Side-chain substitutions in a nanobody modelled against a Corynebacterium DUF4259 protein

The target is a DUF4259 domain-containing protein from Corynebacterium, possibly a single domain of it.

Target sequence: MSGWEAEVFEVESNIDLLDELADLDSESIVEEVSDLVRIAAEQGAQAEEQDNAQLAATLLAIWAGAPFSDRELAQDYPFILGLRGRGEEDIREIAAGLLEQVESDEDLDAYIEALS

Starting nanobody, numbered sequentially along the chain: QVQLVESGGGLVQAGGSLRLSCAASGYTFSIVVVGWYRQAPGKERELVAGIAIRNGKTYYADSVKGRFTISRDNAKNTVYLQMNSLKPEDTAVYYCAADVDGPVFEEYWGQGTQVTVSS

The two are predicted to dock like this:
């Protein structure tokens, strides 16, 4: 497990976001995740909105091939692994840019590389 | 290692039903999520449905919601896809895939089973 995975998925507002996504069909999940990234890049984000944008960018990275290791989250939110291949190229590029700006001691290279 | 074998495909008329099976063998206790995917000629493979093996949580593509049901029989290490109200656009090769626990999740794929829905 990367330190970034532990950091981003343990944020309370991000667990709340996963619960909201779990009520959607797969197409709506991808659209909501993409919108969170696009809005944060265009308008900026702080506090809870920044946390959610970082989770959304991380989900896009996982769907693009970044590693994931949390068994309990995979069981509770099977779409984390199930939507592999989803995410348009332009949104992936924006997501990579958001992750490049993250202020964390953790290494995000695997996620940024998957998005590129 | 994990091996997956799909079965139950075939030719069916529109409005009909089929049940697909995905039988798992090998280190099956390490399987966490199983998904059904389909690929029509000239199209990209797409998600149909998925299920978390231990808690039974599911998710579906919008195009099949209400018509298809994913389920599991843990005693048989088998995941099913019940396909009702079939349409010609459901014609595809159907694959099951398993997400297997390890240092990171790895995915394993079956070889696929053909479903053809005629009008």
């Amino acid at each position: 497990m990367s330190g970034w995975e532990a950091e981003v998925f343990e944020v309370e507002s991000n667990i709340d976001l996963l619960d909201e996504l779990a009520d959607l069909d797969s197409e709506s999940i991808v659209e909501e995740v993409s919108d969170l990234v696009r809005i944060a890049a265009e308008q900026g984000a702080q506090a809870e909105e920044q946390d959610n944008a970082q989770l959304a960018a991380t989900l896009l990275a996982i769907w693009a091939g970044a590693p994931f290791s949390d068994r309990e989250l995979a069981q509770d939110y099977p779409f984390i692994l199930g939507l592999r291949g989803r995410g348009e190229e332009d949104i992936r590029e924006i997501a990579a840019g958001l992750l490049e700006q993250v202020e964390s001691d953790e290494d995000l290279d695997a996620y940024i590389e998957a998005l590129s | 290692q994990v091996q997956l074998v799909e079965s139950g495909g075939g030719l069916v008329q529109a409005g009909g039903s089929l049940r697909l099976s995905c039988a798992a063998s090998g280190y099956t206790f390490s399987i966490v999520v199983v998904g059904w995917y389909r690929q029509a000629p000239g199209k990209e493979r797409e998600l149909v449905a998925g299920i978390a093996i231990r808690n039974g949580k599911t998710y579906y593509a919008d195009s099949v919601k209400g018509r298809f049901t994913i389920s599991r029989d843990n005693a048989k290490n088998t995941v099913y896809l019940q396909m009702n109200s079939l349409k010609p656009e459901d014609t595809a090769v159907y694959y099951c895939a398993a997400d297997v626990d390890g240092p990171v999740f790895e995915e394993y794929w079956g070889q696929g089973t053909q479903v053809t829905v005629s009008s």

All structures and binding outcomes here are computed predictions, with no measurements behind them.

The first mutant changes the binder's Ser30 to Asp and Phe105 to Tyr. Ser30, in CDR1, has no steady target contact. Phe105, in CDR3, lies against the target's Phe68, Ser69, Arg71, Ala74 and Leu81 and hydrogen-bonds to Phe68, backbone to backbone. The predicted classification is strongly affinity-reducing. No reliable pose emerges. A hydroxyl may suit this partly nonpolar site poorly, though Asp30 could share the blame.

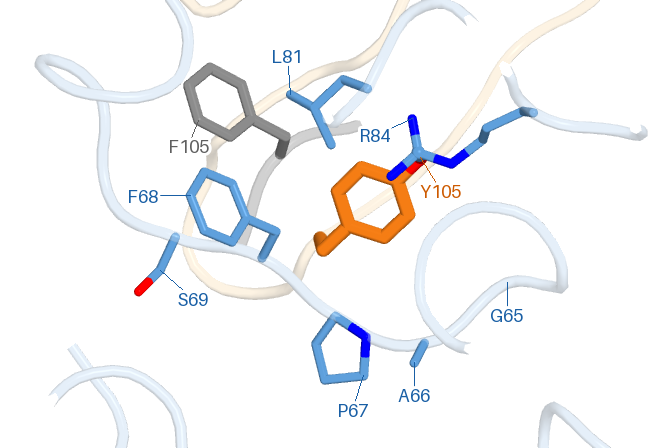
Phe105 to Tyr near the target's Phe68, Ser69 and Leu81, with the old side chain gray, the new one orange and target residues blue. In every panel, a dashed line is a polar contact in that particular model; only those that persist from model to model count as bonds in the text.

Next, CDR3 takes Asp99 to Glu and Glu106 to Gln. Asp99 touches the target's Leu81 and forms a salt bridge with its Arg84, while Glu106 has no steady partner. Carrying both, the binder is improved in predicted binding and becomes the best design so far. Glu99 keeps those contacts and also rests against Arg84, and the binder's Asp101 settles against the target's Arg71. Gln106 stays free, so glutamate's longer reach is the likelier cause, though it is not isolated.

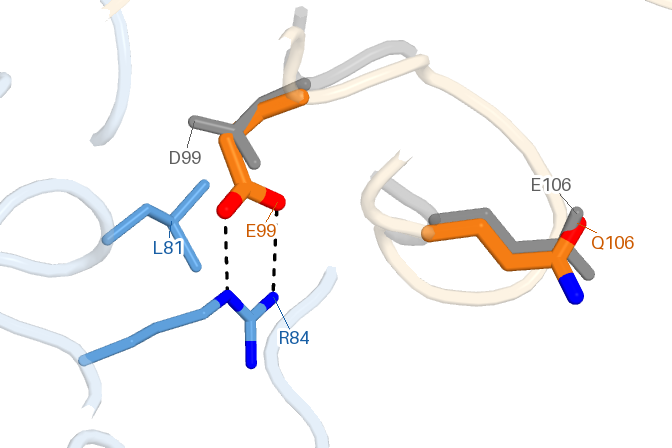
Asp99 to Glu and Glu106 to Gln, with the target's Leu81 and Arg84.

The binder's Val33, in CDR1, rests on the target's helical Pro78. Changing Val33 to Trp sharply lowers predicted affinity. The model cannot place the binder with confidence, perhaps because the indole does not fit among its present neighbours.

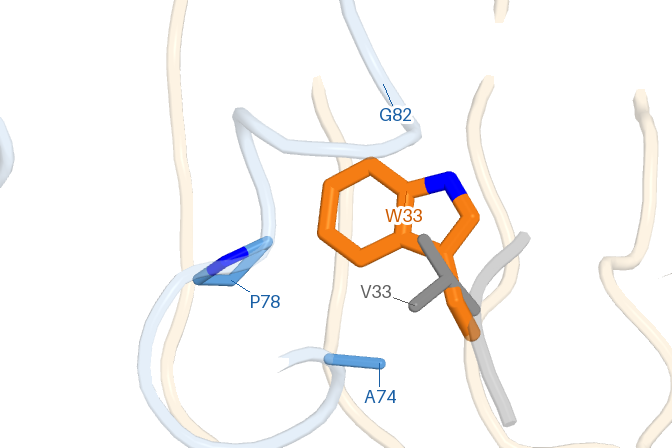
Val33 to Trp beside the target's Ala74, Pro78 and Gly82.

Val104 to Ala and Phe105 to Asp alter the CDR3 residues covering the target's Pro67 and its Phe68–Leu81 patch, respectively. The mutant is classed as strongly affinity-reducing in the model. It has no dependable pose. Both substitutions remove nonpolar surface, and burying a carboxylate is probably costly.

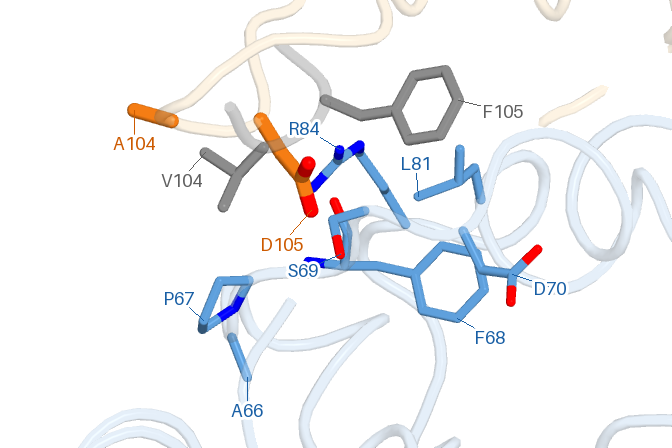
Phe105 to Asp and Val104 to Ala, laid onto the earlier design's pose, near the target's Pro67, Phe68 and Leu81.

Another mutant combines Ala52 to Gly, Pro103 to Ala and Phe105 to Gln. Ala52, in CDR2, meets the target's Gln75 and Pro78, Pro103 grazes its Met1 and Ser69, and Phe105 occupies its usual patch. Predicted binding is severely impaired. No convincing complex forms; looser loops and the missing ring could both contribute.

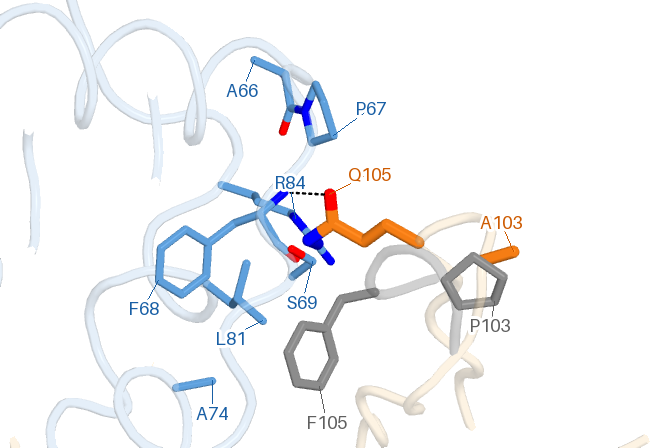
Phe105 to Gln and Pro103 to Ala near the target's Phe68, Ser69 and Leu81.

Val33 to Phe again replaces the binder's small contact with the target's Pro78. It lowers expected affinity steeply. The pose is uncertain, suggesting that a large ring alone is hard to accommodate in these surroundings.

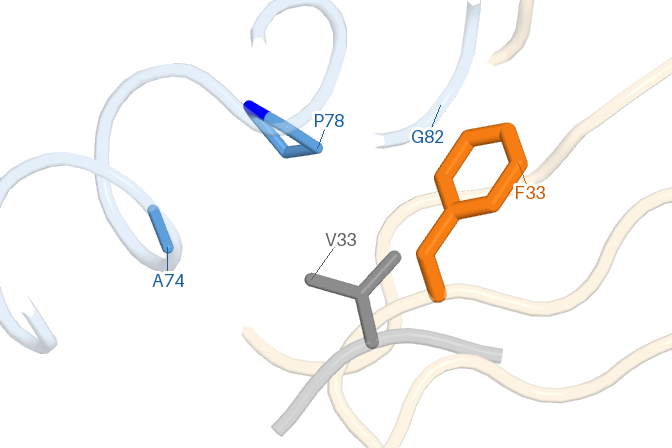
Val33 to Phe beside the target's Ala74, Pro78 and Gly82.

Glu99 to Val and Asp101 to Gln neutralize the CDR3 acids paired with the target's Arg84 and Arg71, respectively. The computed classification is affinity-reducing. Val99 touches only Leu81, while Gln101 leans on Arg71 and hydrogen-bonds to the target's Ser69 backbone. The salt bridges vanish, as does Phe105's backbone bond to the target's Phe68. Charge pairing apparently helps seat this loop.

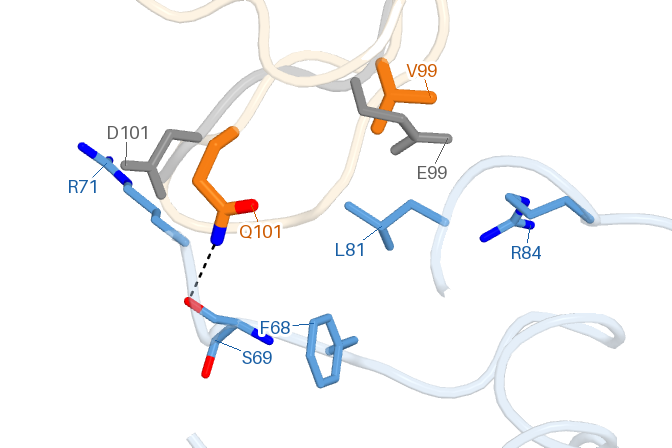
Asp101 to Gln and Glu99 to Val, with the target's Ser69, Arg71, Leu81 and Arg84.

The binder's Asn55, in CDR2, hydrogen-bonds to the target's Gln75 backbone. With Asn55 to Pro, predicted binding is greatly impaired. Pro55 touches Gln75, but the pose shifts and the binder's Val33 and Ala52 leave the target's Pro78. Proline cannot donate a hydrogen bond, and its constrained backbone probably distorts the loop.

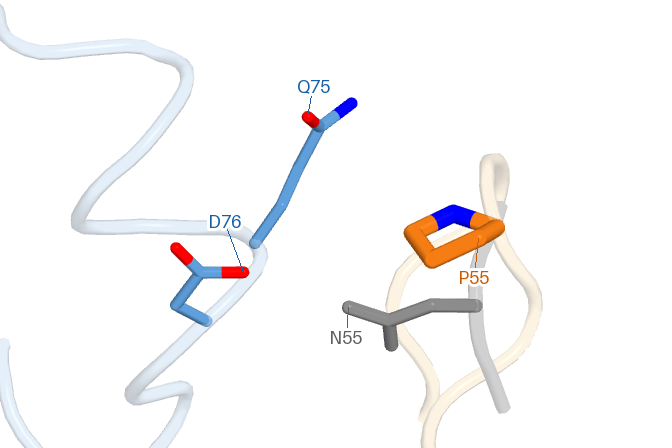
Asn55 to Pro beside the target's Gln75 and Asp76.

The binder then takes Arg54 to Glu, Glu99 to Asp and Phe105 to Leu. Arg54, in CDR2, touches the target's Gln75 near the like-charged Arg71; Glu99 and Phe105 flank the target's Leu81. Together they leave predicted affinity about unchanged, and none is retained. Glu54 pairs with Arg71 and hydrogen-bonds to Gln75. Asp99 keeps the salt bridge to the target's Arg84, while Leu105 keeps the backbone bond but loses Arg71 and Ala74. Better charge matching may offset poorer packing.

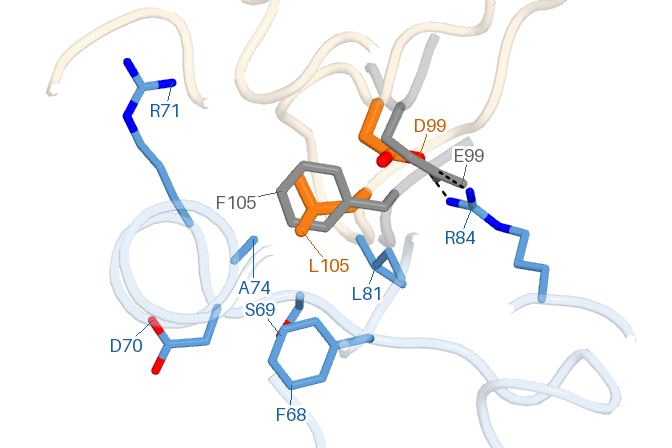
Phe105 to Leu and Glu99 to Asp, with the target's Phe68, Arg71, Leu81 and Arg84.

Ala52 to Val and Phe105 to Leu alter the binder's contacts with the target's Gln75–Pro78 stretch and Phe68–Leu81 patch. The prediction classes this mutant as affinity-reducing. The pose moves, Val52 touches only Gln75, and Leu105 misses the target's Ala74. Leucine seems an incomplete replacement for the ring, though Val52 may also matter.

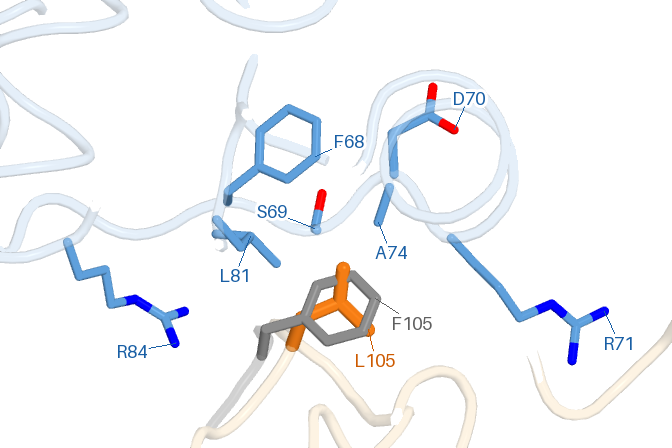
Phe105 to Leu among the target's Phe68, Arg71, Ala74 and Leu81.

The binder's Glu107, in CDR3, lies against the target's Arg84 in a salt bridge. Carrying Glu107 to Arg, the binder improves in predicted binding and is the new best design so far. Arg107 hydrogen-bonds to the target's Leu81 backbone, and Phe105 gains a backbone hydrogen bond to Arg84. Since Glu99 still pairs with Arg84, the second acid may have been worth less than these new bonds.

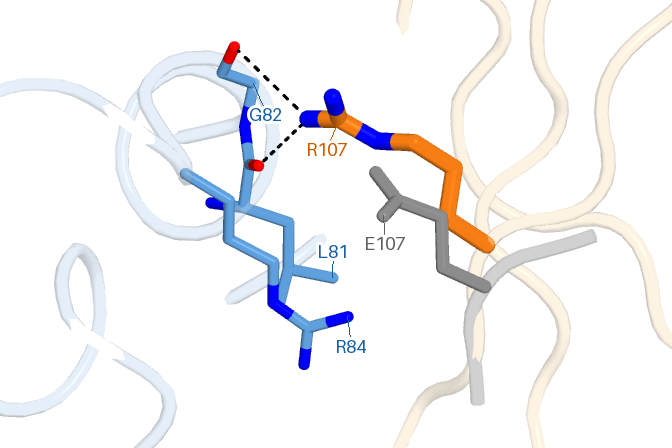
Glu107 to Arg beside the target's Leu81, Gly82 and Arg84.

Phe29 to Pro and Tyr59 to Ala follow. Phe29, in CDR1, only brushes the target's Arg71, whereas Tyr59, in CDR2, covers its Pro78, Phe79 and Gly82. The pair lowers modelled affinity greatly. Pro29 still brushes Arg71, but Ala59 has no steady contact, and the binder's Val33 and Ala52 lose Pro78. Removing the aromatic cover is a plausible cause, although proline could also disturb CDR1.

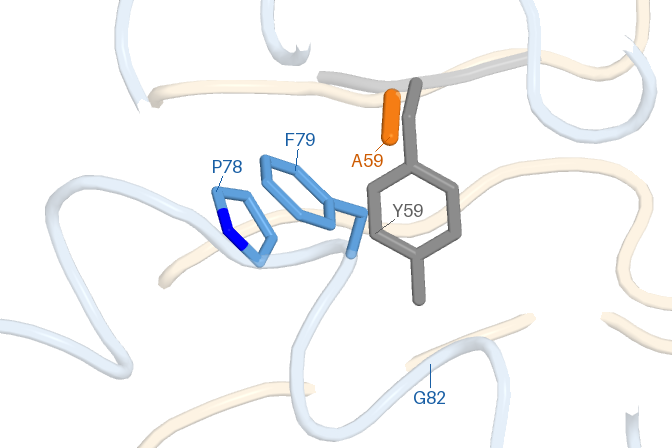
Tyr59 to Ala beside the target's Pro78, Phe79 and Gly82.

Phe29 to Ile and Glu99 to Asp change the binder's glancing contact with the target's Arg71 and its partner for Leu81 and Arg84. The predicted classification is affinity-reducing. Ile29 has no steady contact, and Asp99 keeps glutamate's interactions, so the contacts explain little. The binder's Arg107 does now lie near the like-charged Arg84.

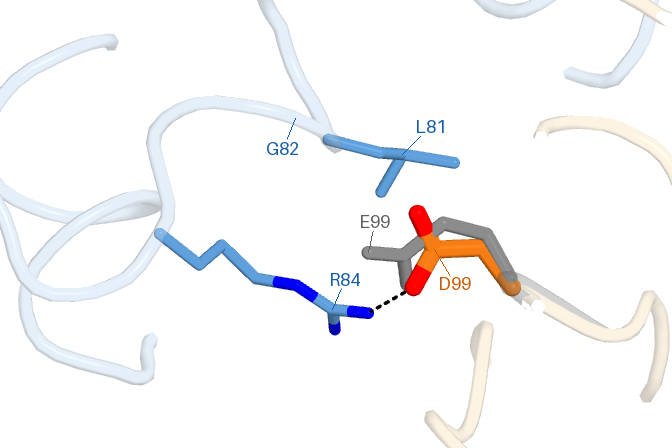
Glu99 to Asp with the target's Leu81, Gly82 and Arg84.

The following mutant carries Val32 to Gln, Tyr59 to Trp and Phe105 to His. Val32, in CDR1, touches the target's Arg71, Ala74 and Gln75, Tyr59 covers the Pro78 region, and Phe105 holds the Phe68–Leu81 patch. Expected binding is heavily impaired. Gln32 hydrogen-bonds to Gln75 and Trp59 finds broad contact, but His105 engages only the target's Arg84, and Val104 leaves its Pro67. The new contacts seemingly cannot compensate for a displaced CDR3.

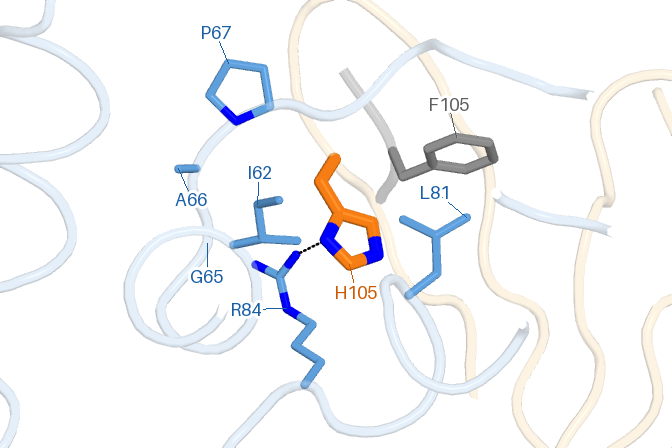
Phe105 to His, with the old binder laid onto the new pose, near the target's Pro67, Leu81 and Arg84.

Phe105 to Lys and Arg107 to Gly remove the binder's ring on the target's Leu81 and its hydrogen bond to that residue's backbone. Predicted affinity drops sharply. No trustworthy pose remains, plausibly because lysine brings charge to a nonpolar patch flanked by arginines while glycine supplies no side chain.

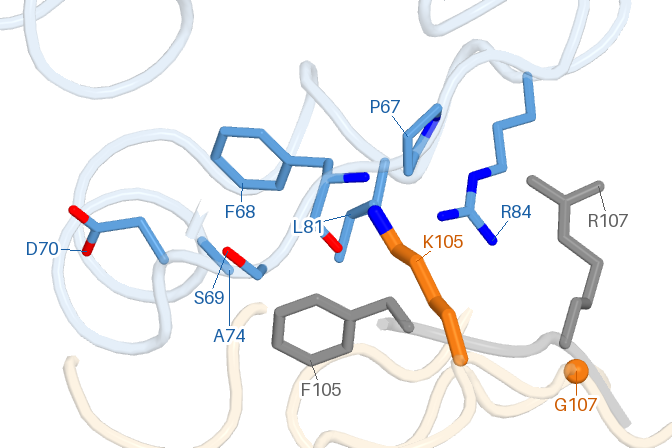
Phe105 to Lys and Arg107 to Gly, laid onto the earlier design's pose, near the target's Phe68, Leu81 and Arg84.

Glu99 to Tyr and Phe105 to Asn replace CDR3 residues that both contact the target's Leu81 and Arg84. This mutant is computed to be strongly affinity-reducing. Its placement is unresolved, probably reflecting the combined loss of an acid and a nonpolar ring.

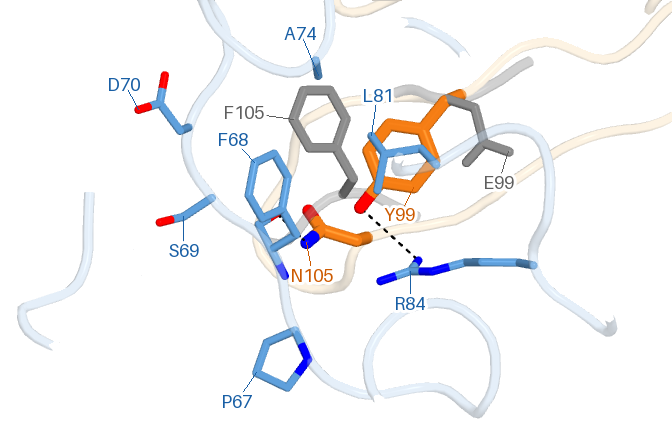
Phe105 to Asn and Glu99 to Tyr near the target's Phe68, Leu81 and Arg84.

Ser30 to Asn and Asp101 to Glu change a CDR1 residue without steady contacts and the CDR3 acid paired with the target's Arg71. Carrying both, the binder improves in predicted binding and becomes the best design so far. Asn30 stays free, while Glu101 keeps the salt bridge and also lies against Arg71. The added length probably helps, although Asn30 is not tested separately.

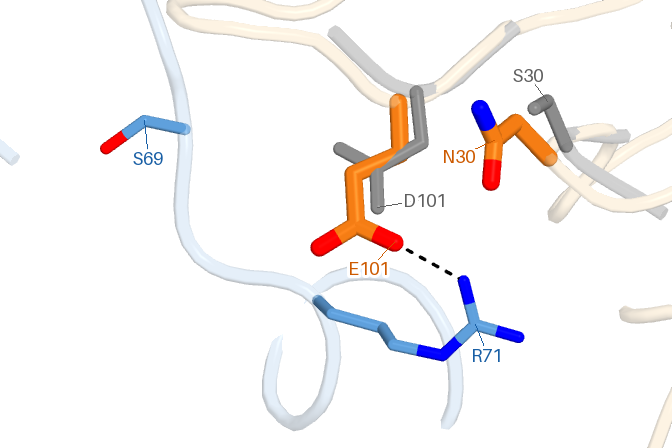
Asp101 to Glu and Ser30 to Asn, with the target's Ser69 and Arg71.

Val33 to Trp, Ala52 to Val and Arg54 to Glu now come together. The binder's Val33 touches the target's Pro78, Ala52 touches Gln75 and Pro78, and Arg54 sits near the like-charged Arg71. The combination raises predicted affinity and is retained. Trp33 spans Pro78 and Gly82, Val52 keeps alanine's partners, and Glu54 forms a salt bridge with Arg71. The binder's Lys57 trades its salt bridge with the target's Asp76 for a bond to that residue's backbone. Trp33 fared badly alone in an earlier design, so its fit probably depends on the surrounding substitutions; none earns sole credit.

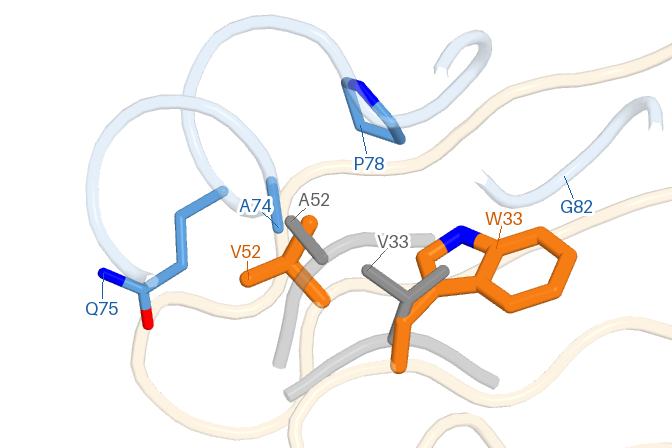
Ala52 to Val and Val33 to Trp beside the target's Gln75, Pro78 and Gly82.

This mutant is the best overall, with a confidently modelled interface and far better predicted binding than the start. It carries Asn30, Trp33, Val52, Glu54, Glu99, Glu101, Gln106 and Arg107.

Final sequence: QVQLVESGGGLVQAGGSLRLSCAASGYTFNIVWVGWYRQAPGKERELVAGIVIENGKTYYADSVKGRFTISRDNAKNTVYLQMNSLKPEDTAVYYCAAEVEGPVFQRYWGQGTQVTVSS

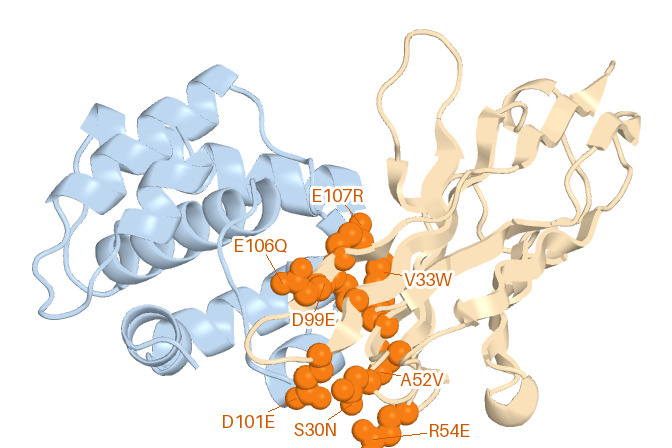
The final complex, with the target pale blue, the binder pale orange and side chains that differ from the start as orange spheres.

The predictions favor a binder with phenylalanine at 105, covering the target's Phe68, Ala74 and Leu81 and pairing with the Phe68 backbone. They favor glutamates at binder positions 54 and 101 for the target's Arg71 and at 99 for its Arg84, with arginine at 107 reaching the Leu81 backbone. Around the target's Gln75, Pro78 and Gly82, they favor nonpolar packing from Trp33 accompanied by Val52 and Glu54. Tyr59 is best kept, ultimately hydrogen-bonding to the target's Asp25 and Ser26. They disfavor proline at 55, a large ring introduced alone at 33, and combinations that neutralize the CDR3 acids at 99 and 101 or put a polar or charged side chain at 105.